# A helical minibinder against a lasso peptide biosynthesis B2 protein

A phenylalanine on one strand of the target stood out at this site, with both contact helices of the starting binder gathered around it. The target was the lasso peptide biosynthesis B2 protein from an Emticicia species, possibly a single domain of it, and the binder had 71 residues.

Target sequence: MPALRKRLFAEAVCTSAIVKFSLLFMPFNKVSRWLGNRNLQVSETQIPSEKDIYLVETQKALKLCDKYTPWPTECYTQALTAKILLHKRAINSVLYIGFKKGENNHFEGHAWLISQSHVITGHCDFSQYQVHSFFS

Starting binder: MSAEERIRRYLEEGDYERLMELIVREIGNGGDINHLGLMIAEAYEESKDPDEREELAEILEYIHRAMQAQQ

The predicted pose of the binder on its target:
């Protein structure tokens, strides 16, 4: 437990820095290759029960990373970081990107990651958003 | 011709390359990113063409990332 938590936290810090740096300099379509297949429905393979711990610990690692790093981790960075961490463990996930038109003529975008019916990052009232892109 | 009028024209013509270039330019010149996002979002909601929707989704993603970079 403590060793896994420390390892995932370290991976989250390093991966989020790499993701954040990459998004400053790379076109999104190149970054999307890290996200998998754009807008393609892929059947989610059920993972062995012993891997369930990675879902929970990845959530915690991203929260710790956001709390204890000096750089802001916006929803894009968090979702992509979590997807990479789970991918390393052969755990499929879907990254969603959507928008909503809020009150006062406000445009708001959001990104979130779902794996095995769990919201890994970006939890919110998803019914308010129209999904325009997803990556399996 | 205003940026808004050019956006509508490019949407009508289906010229998504020029539309993206215009969006990038307007954001770089300090344009109203929120308004740009609303215009493209409305076009996306009204479109029934899957290829058009994919093009508009790429522009929406750009606008979303630009908004986050300014925060």
């Amino acid at each position: 437990m403590p060793a896994l938590r420390k390892r995932l936290f370290a991976e989250a810090v390093c991966t989020s820095a790499i993701v954040k740096f990459s998004l400053l300099f790379m076109p999104f379509n190149k970054v999307s290759r890290w996200l998998g297949n754009r807008n393609l429905q892929v059947s989610e393979t059920q993972i062995p029960s012993e891997k369930d711990i990675y879902l929970v610990e990845t959530q915690k690692a991203l929260k710790l990373c956001d709390k204890y790093t000096p750089w802001p981790t916006e929803c894009y960075t968090q979702a992509l970081t979590a997807k990479i961490l789970l991918h390393k463990r052969a755990i499929n996930s879907v990254l969603y990107i959507g928008f909503k038109k809020g009150e006062n003529n406000h445009f708001e975008g959001h990104a979130w990651l779902i794996s095995q019916s769990h919201v890994i990052t970006g939890h919110c009232d998803f019914s308010q958003y129209q999904v325009h892109s997803f990556f399996s | 011709m205003s940026a808004e009028e050019r956006i509508r024209r490019y949407l009508e013509e289906g010229d998504y390359e020029r539309l993206m270039e215009l969006i990038v330019r307007e954001i770089g010149n300090g344009g109203d990113i929120n308004h740009l996002g609303l215009m493209i979002a409305e076009a996306y909601e009204e479109s029934k063409d899957p290829d058009e929707r994919e093009e508009l989704a790429e522009i929406l993603e750009y606008i979303h990332r630009a908004m986050q970079a300014q925060q």

That phenylalanine was Phe107, and the binder reached it through helices 3 and 4. All structures were predicted, and every effect came from comparing modelled interfaces, with nothing measured. Each mutant was built on the current lead, the best design up to that point, and judged against it. Below, mutated positions belong to the binder, and the residues they touch belong to the target.

## The contact faces of helices 3 and 4

The first mutant combined Gly37Leu, Glu61Met and His64Val. Gly37 had grazed Phe107, Glu61 had rested on Phe28, and His64 on Gly109. The set was predicted to be very detrimental to binding. The model could not place the binder reliably, so no single cause could be assigned.

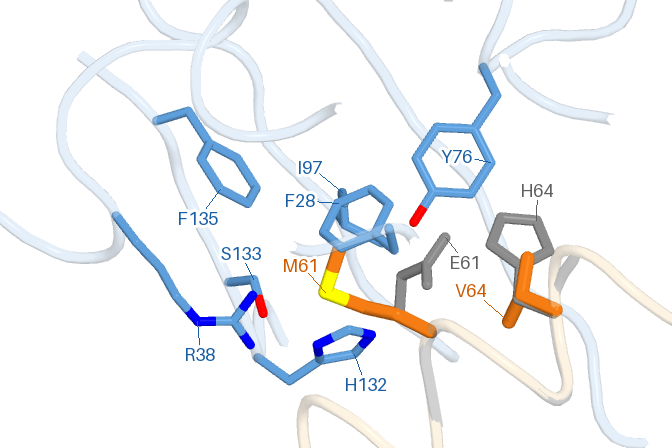
His64Val and Glu61Met laid onto the earlier pose near Phe28, Tyr76 and Ile97, with old side chains gray, new ones orange and target residues blue. These views use one predicted model apiece and draw its polar contacts as dashes; the description keeps to bonds found in a majority of the models.

Tyr44Ile replaced a ring that lay against Phe99, Gln130 and His132. Predicted binding dropped sharply, and no dependable pose remained. A short, branched side chain probably could not cover the same surface.

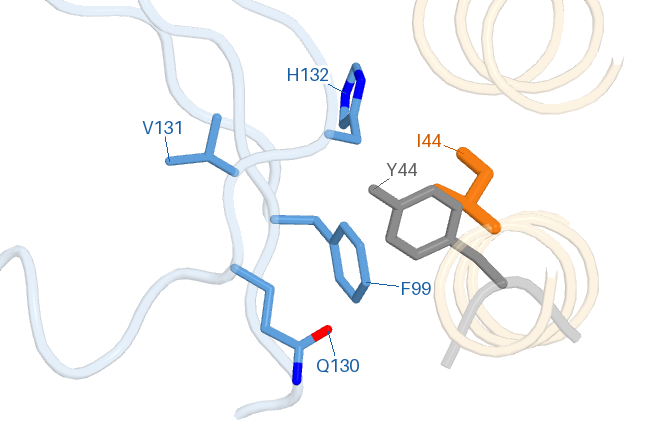
Tyr44Ile beside target Phe99, Gln130 and His132.

Ala57Asp, Arg65Trp and Gln68His changed the residues facing His132, Phe28 and Glu74, respectively. Modelled affinity was badly compromised, and the binder's position became uncertain. A carboxylate in place of alanine's methyl group was one plausible cost.

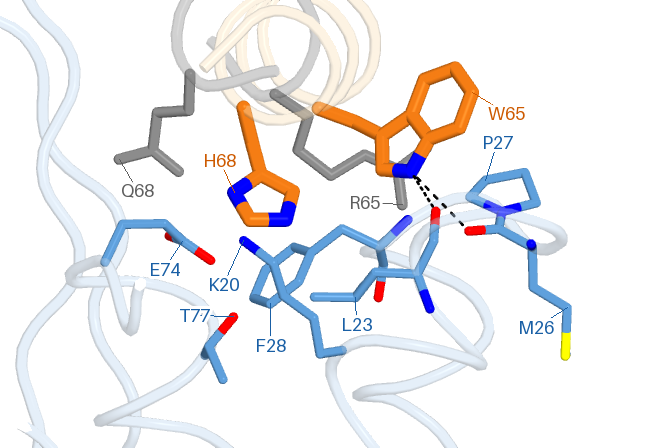
Arg65Trp and Gln68His near target Leu23, Phe28 and Glu74.

Leu38Gly, Tyr44Met and Glu45Asp came next. Leu38 had contacted Lys101, Asn105 and Phe107, Tyr44 still lay on its patch, and Glu45 had touched Phe99 and formed a salt bridge with Lys101. The result was a large predicted loss, without a credible complex. Giving up both the leucine and the ring probably removed too much packing.

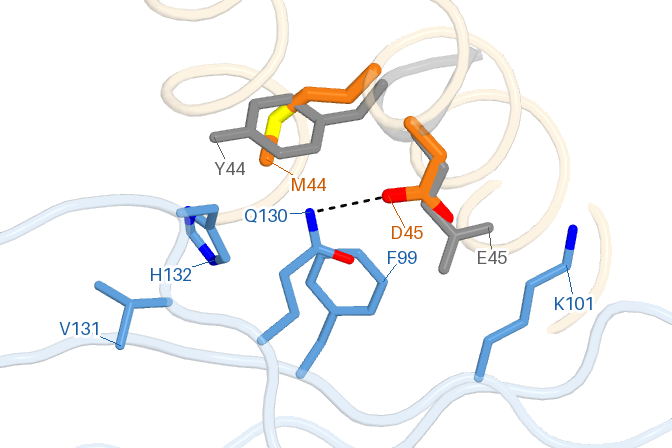
Tyr44Met and Glu45Asp near target Phe99, Lys101 and His132.

Glu45Asp was then joined by His64Trp and Gln68Leu, at the positions facing Lys101, Gly109 and Glu74. Binding was expected to be about as strong as before. Asp45 kept the salt bridge, Leu68 stayed on Glu74, and Trp64 spread across Cys75, Tyr76, Ile97 and Gly109 through Ala111. The contacts did not explain why this wider coverage brought no net benefit.

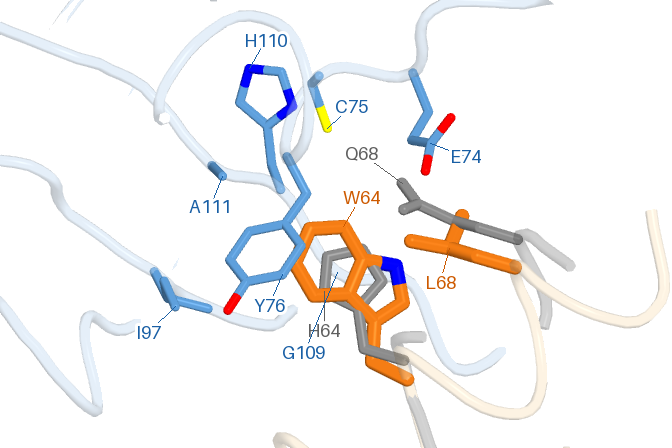
His64Trp and Gln68Leu among target Glu74, Tyr76, Ile97 and Gly109.

## Around target Arg38 and Gly109

Glu54Gln, Ala57Tyr and Glu58Arg altered two acids near Arg38, the first only brushing it, and the alanine against His132. For predicted binding, the combination was strongly detrimental. No trustworthy pose emerged. Swapping negative charge for positive beside an arginine may have hurt, as may crowding at position 57.

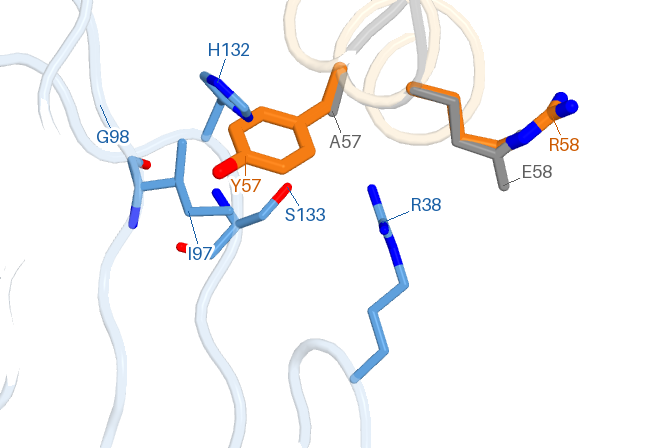
Ala57Tyr and Glu58Arg laid onto the earlier pose near target Arg38 and His132.

Glu54Asp and His64Ser shortened the side chains that skimmed Arg38 and sat on Gly109. The pair was predicted to be beneficial, and this mutant became the current lead. Asp54 formed a salt bridge and a backbone hydrogen bond with Arg38, and hydrogen-bonded to Asn39. Ser64 made only faint contact, while binder Ile63 reached Phe107. The new polar network was the likelier explanation, though neither mutation was tried alone.

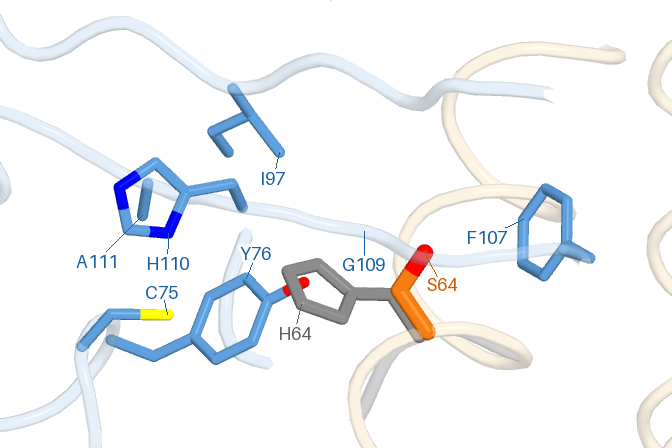
His64Ser near target Tyr76, Phe107 and Gly109.

Leu38Phe and Ser64Pro changed the leucine on Lys101, Asn105 and Phe107 and the lightly engaged serine. Modelled binding fell. Phe38 traded Phe107 for His106, and although Pro64 settled against Tyr76, Phe107 and Gly109, binder Met67 also left Phe107. Poorer coverage of that ring, or proline's strain on the helix, could have been responsible.

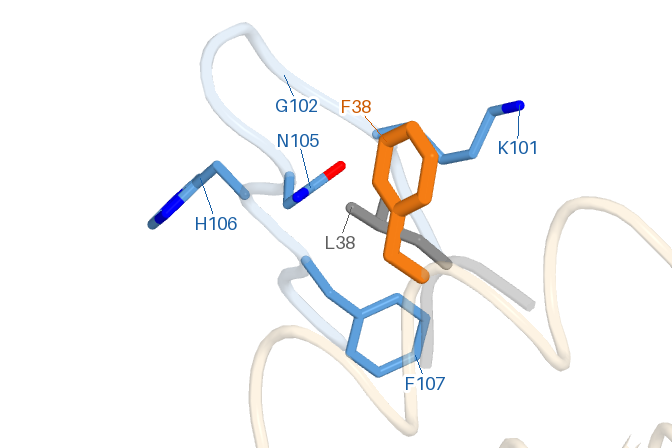
Leu38Phe beside target Lys101, His106 and Phe107.

## The strand surface and the end of helix 4

Asn34Ile, Ala41Leu and Glu45Trp were made together. Asn34 had hydrogen-bonded to the backbone of Asn105 and Phe107, Ala41 had touched Phe99, Lys101 and Phe107, and Glu45 had paired with Lys101. Predicted affinity was severely compromised, with no reliable placement. The new side chains could make neither those hydrogen bonds nor the salt bridge, which may have been the cause.

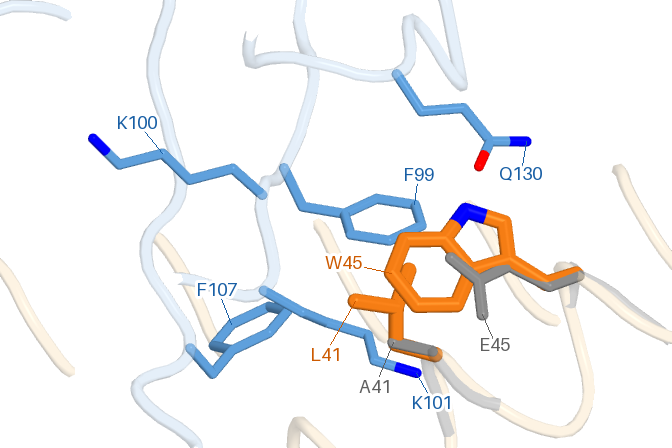
Glu45Trp and Ala41Leu laid onto the earlier pose near target Phe99, Lys101 and Phe107.

In the mutant with Asp51Tyr, Glu58Met and Gln68Met, the old residues had respectively made no lasting contact, hydrogen-bonded to Asn29, and leaned on Glu74 and Tyr76. It gave a predicted gain, and all three were carried forward. Tyr51 stayed clear of the target, Met58 grazed Asn29 and Arg38, and Met68 lay on Cys75 and Tyr76. Methionine may have suited that largely nonpolar pair, but the contacts explained the gain only weakly.

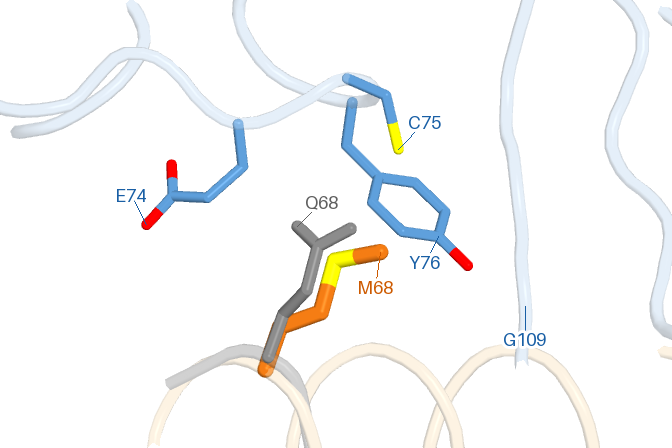
Gln68Met beside target Glu74, Cys75 and Tyr76.

Ala41Leu, Ser64Trp and Arg65Phe followed. Ala41 had sat on the strand surface, Ser64 had hardly engaged, and Arg65 had hydrogen-bonded to the Leu23 backbone while touching Phe28 and Tyr76. Binding was expected to strengthen, making this the current lead. Leu41 met Lys100, Lys101 and Phe107, and Phe65 met Pro27, Phe28 and Val31. Trp64 covered Cys75, Tyr76, Ile97, Phe99 and Gly109 through Ala111. Binder Glu61 gained a salt bridge to Arg38, while binder Tyr44 and Glu45 left Phe99.

Greater nonpolar burial probably helped. Yet Leu41 and Trp64 had each appeared in a mutant that brought no gain, so their value seemed to depend on the accompanying residues.

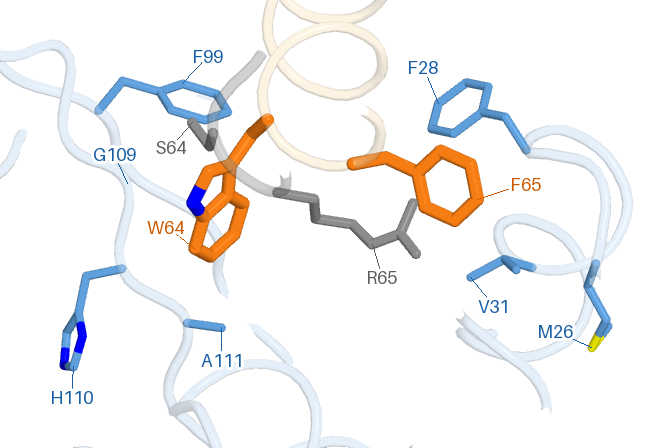
Ser64Trp and Arg65Phe near target Phe28, Val31, Phe99 and Gly109.

## Along target Phe99 and Phe107

Gly37Ile added a side chain where glycine had just brushed Phe107. It was predicted to be detrimental. Ile37 reached Phe99 and Phe107, but binder Asn34 lost its bond to the Asn105 backbone, and binder Leu38 left Lys101 and Asn105. The bulk apparently shifted helix 3 off established contacts.

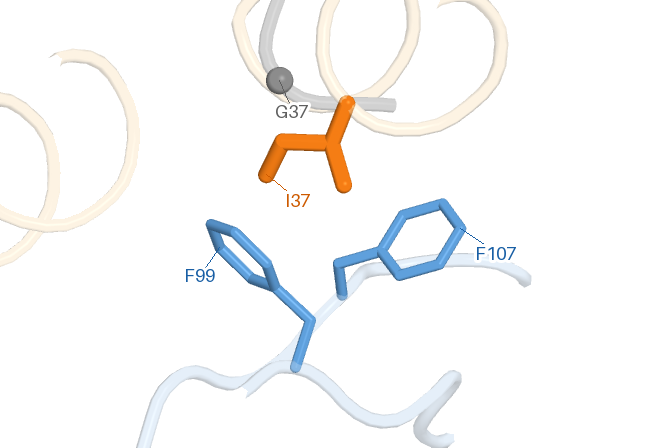
Gly37Ile against target Phe99 and Phe107.

Leu41Gly and Glu61Arg replaced the leucine on Lys100, Lys101 and Phe107 and the glutamate that bonded to Arg38 and Ser133 beside Phe28 and Phe99. The mutant was predicted to bind more weakly. Gly41 scarcely touched Phe99. Arg61 hydrogen-bonded to Ser32 and Ser133 and reached Phe135, but the salt bridge was gone. Lost packing and reversed charge were both plausible causes.

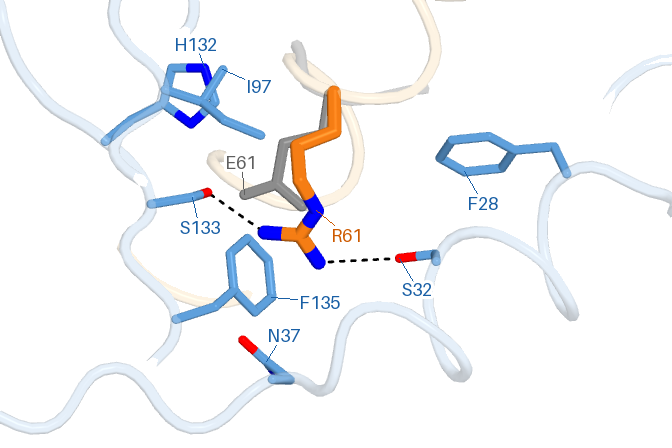
Glu61Arg among target Phe28, Ser32, Ser133 and Phe135.

Asn34Asp changed the amide that bonded to His106 and to the backbone of Asn105 and Phe107. Modelled binding held about steady, and the lead kept asparagine. Asp34 retained the His106 and Phe107 bonds but lost the one to Asn105, suggesting that this bond was dispensable or offset by the new charge.

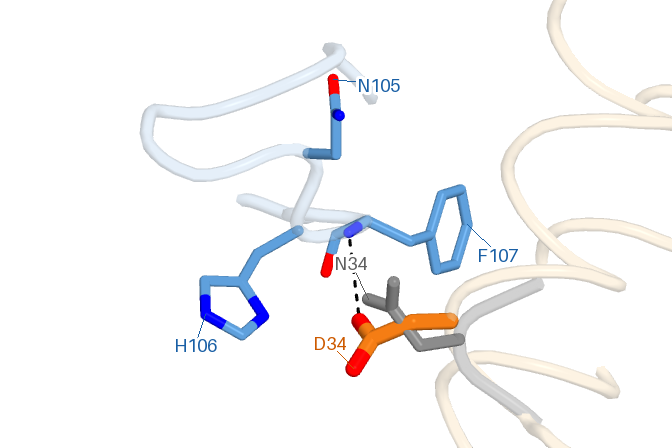
Asn34Asp beside target Asn105, His106 and Phe107.

Tyr44Ser, Tyr62Val and Trp64Thr removed the rings lying on His132, on Phe28 and across the Gly109 patch. Predicted affinity was greatly compromised. Ser44 only grazed His132, Val62 stayed on Phe28, and Thr64 kept just Tyr76 and Gly109. Reduced coverage at positions 44 and 64 was the likely cost.

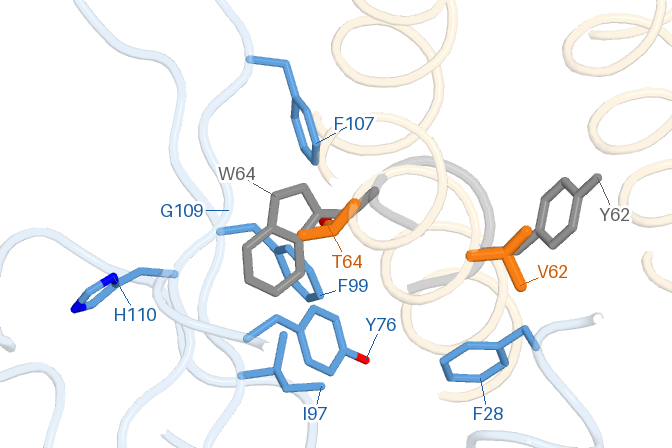
Trp64Thr and Tyr62Val near target Phe28, Tyr76 and Gly109.

Leu41Met, alone, altered the contact with Lys100, Lys101 and Phe107. It produced a predicted loss. Met41 exchanged Lys101 for Phe99, and its flexible, unbranched chain may have fitted less snugly.

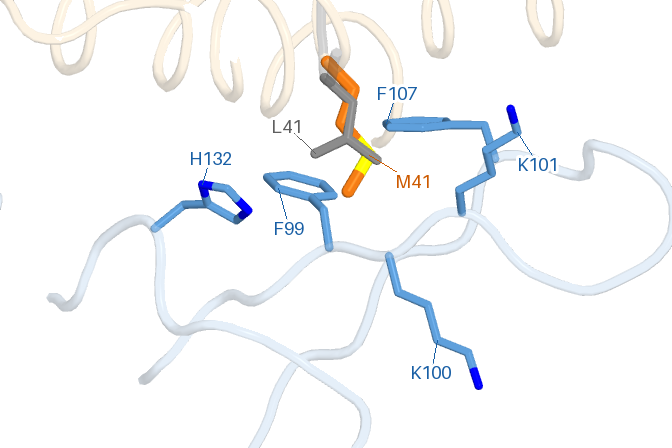
Leu41Met among target Phe99, Lys100, Lys101 and Phe107.

## Around target Phe28

Tyr62Arg replaced a ring that rested on Phe28. The predicted effect was stronger binding, and the mutation joined the current lead. Arg62 also lay on Phe28, and binder Met68 gained contact with Glu74. A cation–π interaction was possible, although the contacts did not establish one.

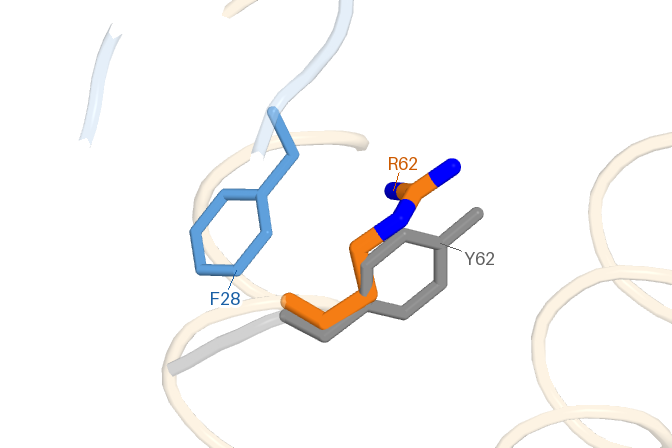
Tyr62Arg beside target Phe28.

Glu61Ile, Arg62Tyr and Phe65Arg changed three residues touching Phe28. Glu61 had also bonded to Arg38 and Ser133, and Phe65 had covered Leu23, Pro27 and Val31. For predicted binding, the set was highly detrimental. Ile61 kept its packing but lost the polar bonds, and Tyr62 made no lasting contact. Arg65 stayed on Phe28 and bonded to the Leu23 and Met26 backbone, which apparently could not compensate.

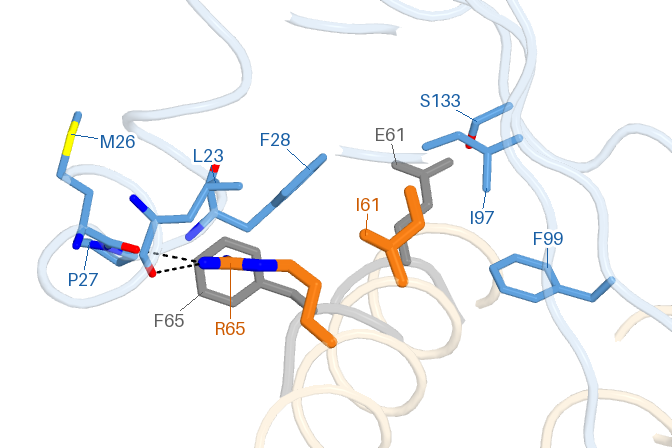
Phe65Arg and Glu61Ile near target Leu23, Met26, Phe28 and Ser133.

## What the predictions favor

The best design was the Tyr62Arg mutant, which also carried Ala41Leu, Asp51Tyr, Glu54Asp, Glu58Met, His64Trp, Arg65Phe and Gln68Met. Its interface was modelled with confidence, and it was predicted to bind far better than the starting design.

Final binder: MSAEERIRRYLEEGDYERLMELIVREIGNGGDINHLGLMILEAYEESKDPYERDELAMILERIWFAMMAQQ

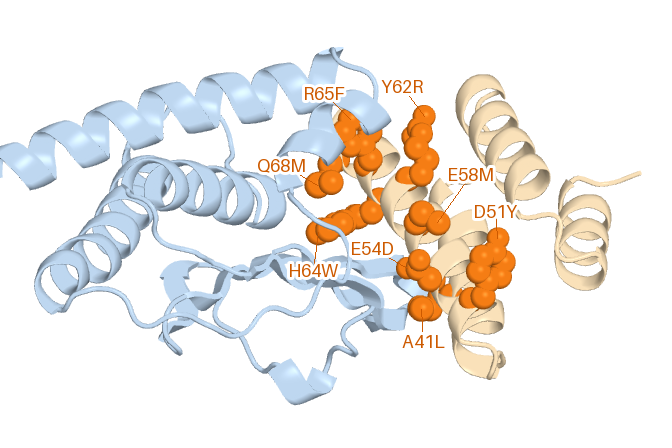
The final complex, with the target pale blue, the binder pale orange and side chains that differ from the start as orange spheres.

On helix 3, the predictions favored leucines at 38 and 41 against target Phe107 and Lys101, tyrosine at 44 against His132, and asparagine or aspartate at 34 to bond with the target backbone. Single mutations argued against isoleucine at 37 or 44 and methionine at 41.

On helix 4, they favored acids at 54 and 61 toward target Arg38, tryptophan at 64 over Gly109, phenylalanine at 65 and arginine at 62 around Phe28, and methionine at 68 against Tyr76. Binder Leu60, Ile63 and Met67, never varied, completed the cover of Phe107. Only the arginine's benefit was isolated among these choices. Combined mutants also cautioned against enlarging Ala57, removing the acid at 61, placing proline at 64, and adding positive charge near target Arg38.